The target is an RNA polymerase sigma-70 factor of the ECF subfamily from Pedobacter, possibly a single domain of it.

Target sequence: MSNYREFSDVELIELLQSDGDFNGAFTVIYDHYFPPLVLHADRMLADMDLAKDIVQELFTKLFQQRKDIHINTSLKSYLYAAVRNRVFDNLKHAKVKMIYAEDFFAYVKDSPELADELVCLKELAKVIDSEIEKMPPKMREIFELSRKQFVSQKEIAKMLNVSENTVNNQIQRAIKKLRNNDFLQTRLIF

Starting minibinder: MSEKRIRFLILAYWFEKWKERFEKALEKLSKNPGDFSDEDLREALQALRMLRALREELRELAEE

Structure prediction before any mutation:
Amino acid sequence: MSNYREFSDVELIELLQSDGDFNGAFTVIYDHYFPPLVLHADRMLADMDLAKDIVQELFTKLFQQRKDIHINTSLKSYLYAAVRNRVFDNLKHAKVKMIYAEDFFAYVKDSPELADELVCLKELAKVIDSEIEKMPPKMREIFELSRKQFVSQKEIAKMLNVSENTVNNQIQRAIKKLRNNDFLQTRLIF
Amino acid sequence: MSEKRIRFLILAYWFEKWKERFEKALEKLSKNPGDFSDEDLREALQALRMLRALREELRELAEE
């Protein structure tokens, strides 16, 4: 009975690429690298299920192409680079699902209050640009941290060395400036 | 203006801004893959994370 867990990565690659017990080699490589590679992919994607799928596909390809793979670096470096490259492929495909998917606004089309806003987003965005540019610099910084980057008010207060009450007041004032804009209030601007 | 309307406008506004940033990163990756740095990757993934977050906020808003 062979214990391949004591093999170096070089020895495991040689066995994986042989006609010997390549299943044994593959199992050891998989058990050792699958968990840290999933964490690596998840840190990039922020999506654990997609991270698992990407790493699983990587190992499926590694097994299928085991004899044809040229590893000029360490096995670790090879596997981590392979995950990064598959994340790139995923980014290229995400454009169809995220940027051009009509579904982004599907959540609002059953809401009569929001449907009309969808029609004029480009024109409304120009007005919002102008209002944001008019904001005092401190107000703008707080507003963008909160609404653009989803930073919590507690974290914003810590970052800027101000009270949470100050942060909340600035956010509410920024929203009020937008809410009170004559152009944004009028649906007839269509 | 209702609270729901202004929340929608703010979400849609930042969605378009992050969408533009993500599209630029994908264009760079397509045209010049060798010039796509680790920083470019981090910026692209940040934009994607923000787009996902904005989509979730919009879904929650529509359910109110």

All structures here were computed, and every effect on binding is a prediction drawn from them, not a measurement.

The first variant carried R55Y, in the binder's second helix, where Arg55 lay against the target's Phe104. It was a poorer predicted binder than its parent sequence, the best design up to that point, and was set aside. Tyrosine kept the Phe104 contact, but binder Leu58 lost touch with target Val108. The rigid ring may have fitted less easily than a flexible arginine.

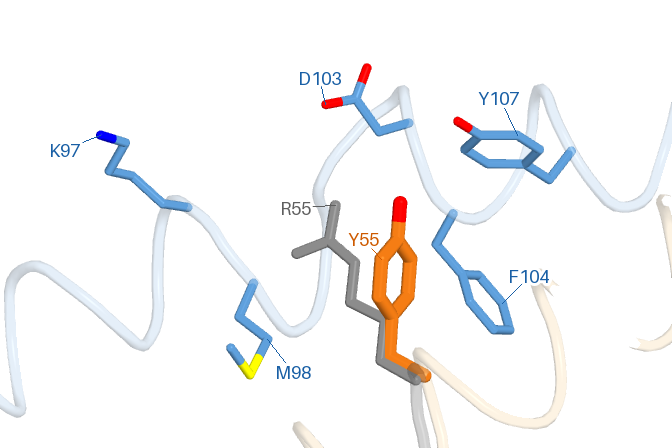
R55Y is shown with the old side chain in gray, the new one in orange and target residues, including Met98, Phe104 and Tyr107, in blue. These views use one predicted model apiece and draw its polar contacts as dashes; the text follows the consensus of the predictions, so the two can differ.

L54N replaced a neighboring leucine that rested on Phe150, in a target loop. The modelled interaction got stronger, and this variant became the parent sequence. Asparagine still met Phe150, while binder Leu11 now reached that ring and binder Leu9 gained target Ile128 and Leu184. Some other contacts lapsed, so the benefit may have come from a reseating of the first helix.

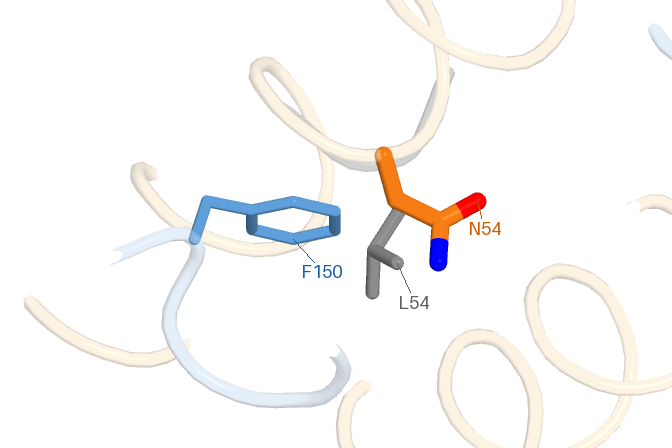
L54N is shown beside target Phe150.

In the first helix, Ile10 sat among the target's Phe143, Arg147 and Leu178. Shortening it with I10V gave a far poorer predicted binder. Valine retained Phe143 and Arg147 but no longer reached Leu178, which suggests that the missing methyl group was needed to fill a largely hydrophobic pocket.

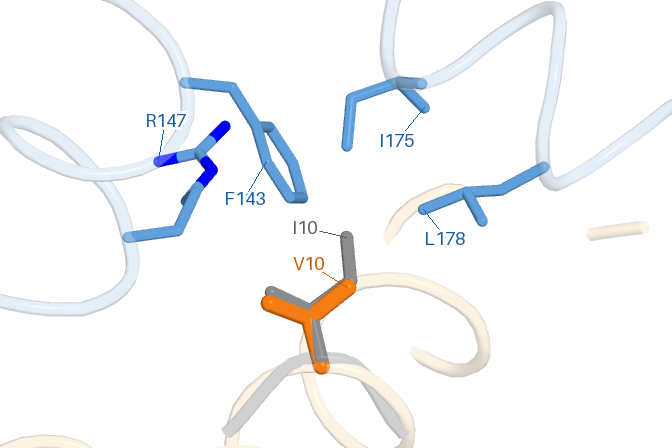
I10V is shown with target Phe143, Arg147, Ile175 and Leu178.

L9D altered the adjacent leucine, which nestled against target Leu124, Ile128 and Leu184. The modelled interaction became much weaker, and the binder could not be placed reliably. Burying a carboxylate among aliphatic side chains would cost it its water without supplying a polar partner, a likely cause of the loss.

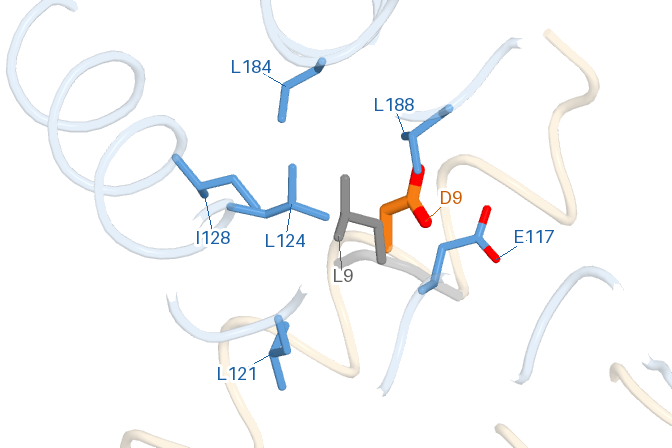
L9D, laid onto the earlier design's pose, is shown near target Leu124, Ile128 and Leu184.

I10F put an aromatic ring in place of the isoleucine that touched target Phe143, Arg147 and Leu178. This variant was a far poorer predicted binder, with no trustworthy binding geometry. Together with the valine result, it implied a site selective for size and shape, where hydrophobicity alone was not enough.

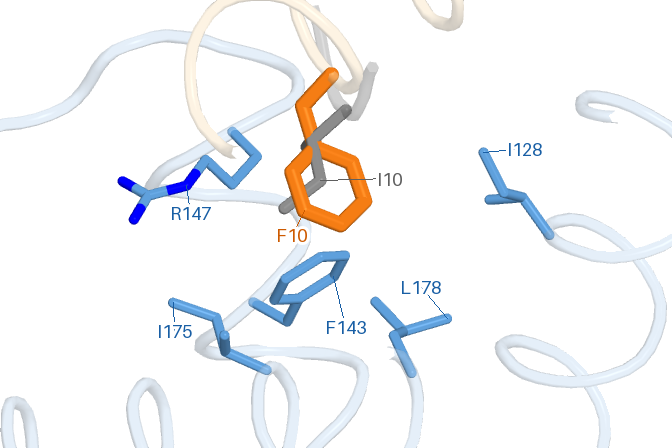
I10F is shown with target Ile128, Phe143, Arg147, Ile175 and Leu178.

Asp38, early in the second helix, formed a salt bridge with target Arg84. With D38N, the modelled interaction stayed about as strong, and the parent sequence was retained. Asparagine gave up the bridge and only grazed target Met44, while binder Leu41 gained target Leu91. The ion pair may have been worth little, as is common where water competes for the charges.

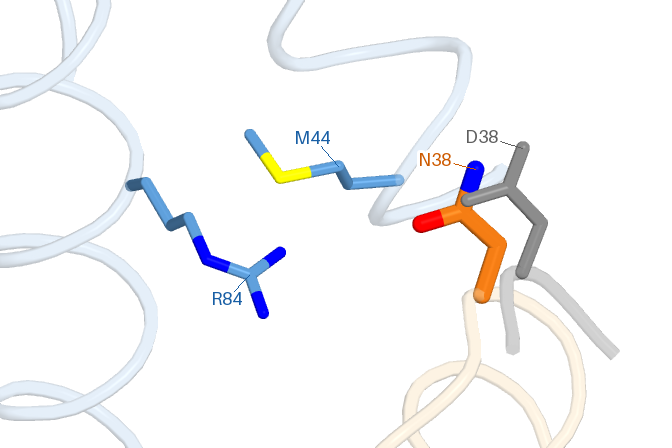
D38N is shown with target Met44 and Arg84.

K4R changed a lysine near the binder's amino terminus that only brushed target Ser111 and Leu114. The variant was neither a better nor a poorer predicted binder and was not kept. Arginine made just a glancing contact with target Tyr107, consistent with a peripheral position where either positive side chain would serve.

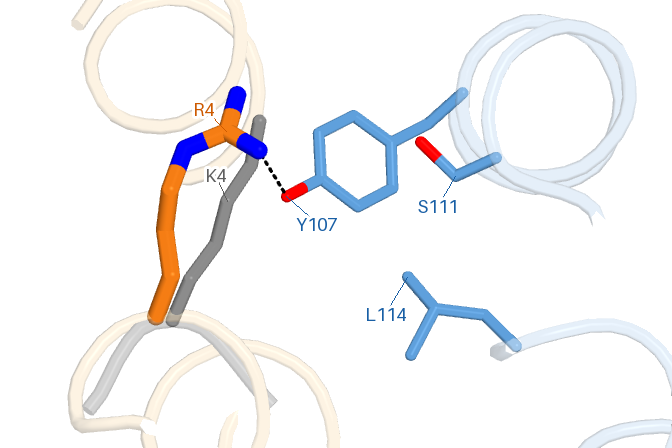
K4R is shown near target Tyr107, Ser111 and Leu114.

In the loop between the binder's helices, Phe36 leaned on target Phe88 and hydrogen-bonded through its backbone to target Arg84. F36Y produced a better predicted binder, which became the parent sequence. Tyrosine lay against Arg84 in place of those earlier contacts, and binder Ala12 gained target Phe104. A ring with a polar hydroxyl may have suited this charged edge, although no hydrogen bond from the hydroxyl was evident.

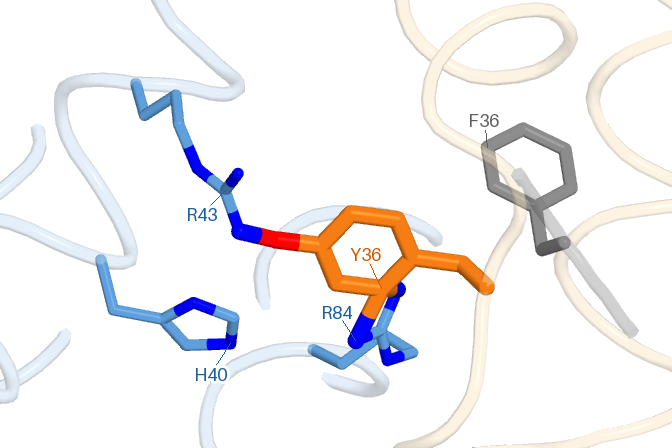
F36Y is shown near target His40, Arg43 and Arg84, with the old binder laid onto the new pose.

Y13R replaced a first-helix tyrosine that lay across target Ala125, Ile128, Asp129 and Ile132 and hydrogen-bonded to Asp129. The modelled interaction weakened sharply, leaving the binder's placement uncertain. Arginine could in principle have paired with the aspartate, but it probably could not replace a ring that covered hydrophobic surface while also offering a polar tip.

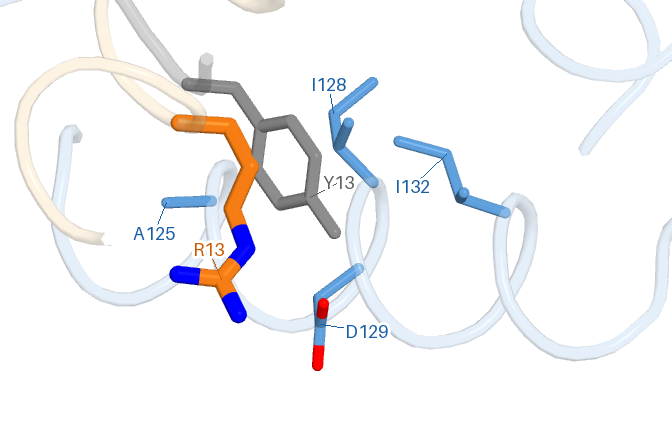
Y13R is shown with target Ala125, Ile128, Asp129 and Ile132.

K4L revisited Lys4, which had no persistent target contact in the current parent sequence. The result was a poorer predicted binder. Leucine found no lasting partner either, so the contacts did not explain the decline. Since arginine had been tolerated, this position may prefer a charged, water-compatible side chain.

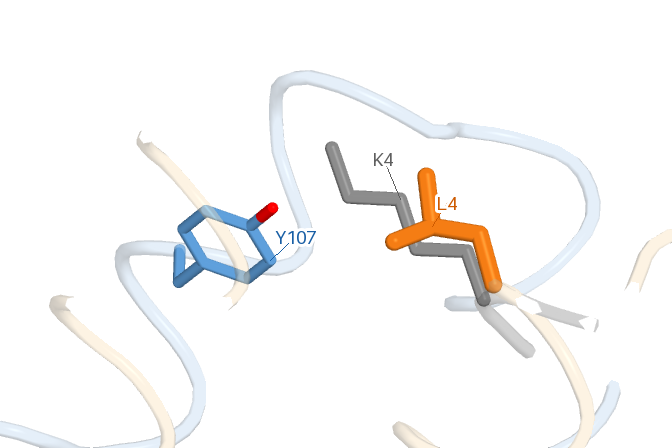
K4L is shown near target Tyr107.

Late in the first helix, Ser30 skimmed target Phe88. S30E left the strength of the modelled interaction essentially unchanged and was not adopted. Glutamate made fuller contact with Phe88, but binder Leu26 lost target Leu91 amid other shifts, and the gains and losses may have cancelled.

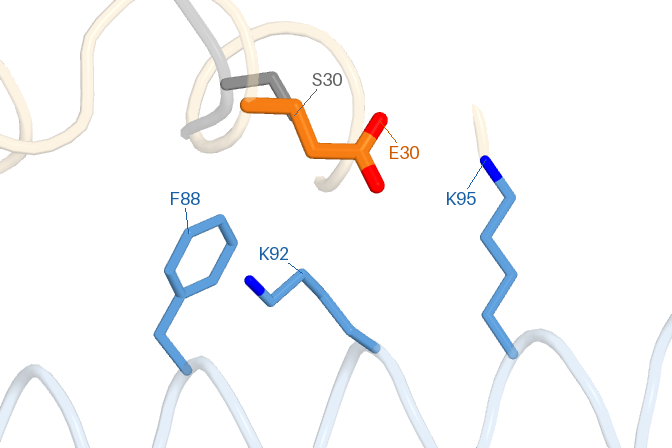
S30E is shown with target Phe88, Lys92 and Lys95, with the old binder laid onto the new pose.

A62M lengthened an alanine at the end of the second helix that touched target Tyr107. The variant was a comparable predicted binder, so the parent sequence stood. Methionine reached target Val108 and Leu114 as well as Tyr107. Near a helix end, the cost of ordering a flexible side chain may have offset the extra contact.

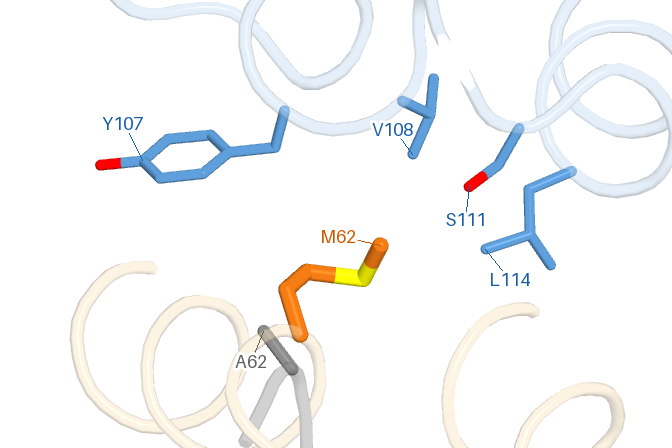
A62M is shown with target Tyr107, Val108, Ser111 and Leu114.

The binder's Leu45, in the second helix, rested against target Met44. With L45S the modelled interaction grew stronger, and the substitution entered the parent sequence. Serine hydrogen-bonded to the backbone of Met44, while binder Tyr36 gained target Asn85 and Phe88, and binder Phe22 gained target Met98. The small polar side chain probably satisfied an available backbone group and may have let its neighbors settle closer.

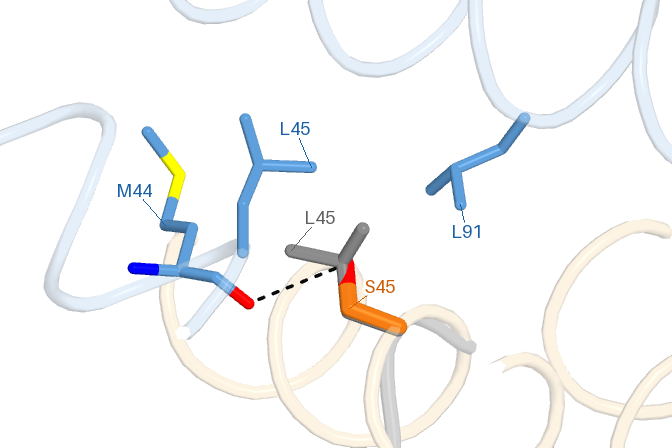
L45S is shown with target Met44, Leu45 and Leu91, with the old binder laid onto the new pose.

I6L exchanged a first-helix isoleucine, in contact with target Ile175, Leu178 and Arg179, for its isomer. The modelled interaction held roughly steady, and the substitution was not carried forward. Leucine kept only Arg179, while binder Lys4 gained target Glu113. This site seemed more forgiving of an altered shape than the one around binder Ile10.

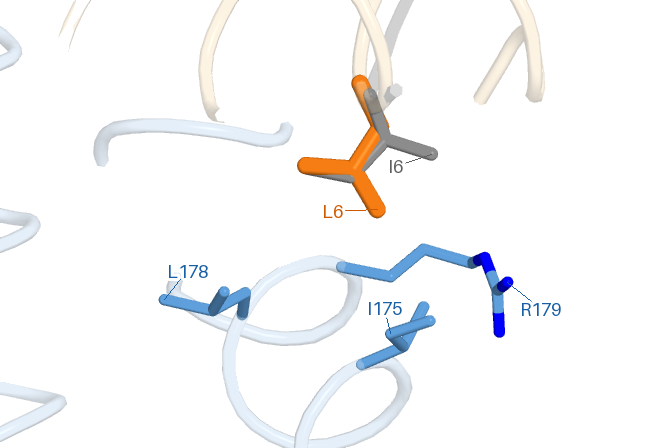
I6L is shown with target Ile175, Leu178 and Arg179.

Trp18, midway along the first helix, lay along target Lys148 and hydrogen-bonded to its backbone. W18E made the variant a poorer predicted binder. Glutamate had only slight contact with Lys148 and formed no salt bridge. An opposite charge apparently could not make up for the indole's broad face and hydrogen-bond donor.

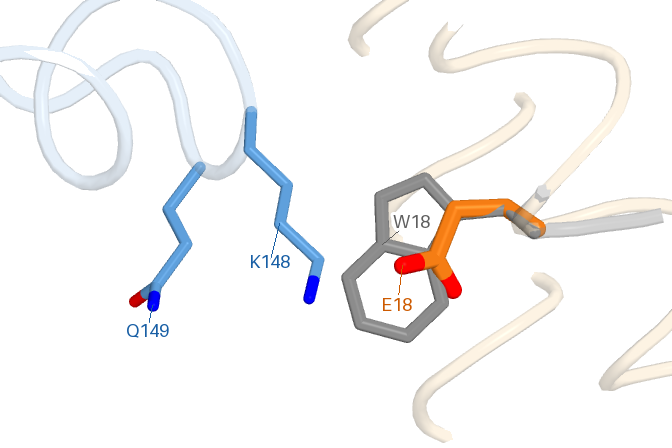
W18E is shown with target Lys148 and Gln149.

The best design overall combined L54N, F36Y and L45S. It was a far better predicted binder than the starting minibinder, and its interface was modelled with confidence.

Final minibinder: MSEKRIRFLILAYWFEKWKERFEKALEKLSKNPGDYSDEDLREASQALRMLRANREELRELAEE

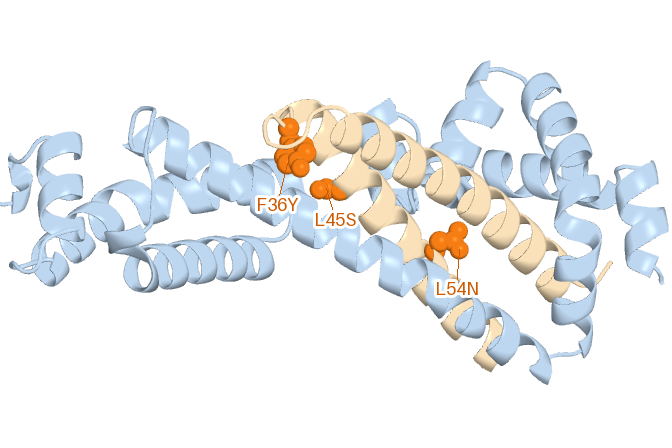
The final complex is shown with the target in pale blue, the binder in pale orange and the side chains that differ from the start as orange spheres.

For this target, the predictions favored a closely fitted first helix. Binder position 9 called for a hydrophobic residue such as leucine against target Leu124, Ile128 and Leu184, and position 10 for isoleucine among target Phe143, Arg147 and Leu178. Tyr13 and Trp18 each combined an aromatic surface with a hydrogen bond, to target Asp129 and the Lys148 backbone respectively. Away from this core, the models preferred more polar side chains at particular binder positions: tyrosine at 36 beside target Arg84, serine at 45 by the target's Met44 backbone, and asparagine at 54 against target Phe150.

The predictions argued against placing charges at binder positions 9, 13 or 18, shrinking or enlarging Ile10, and introducing leucine at 4 or tyrosine at 55. Extra contact at positions 30 and 62 brought no computed benefit, and the salt bridge from binder Asp38 appeared dispensable.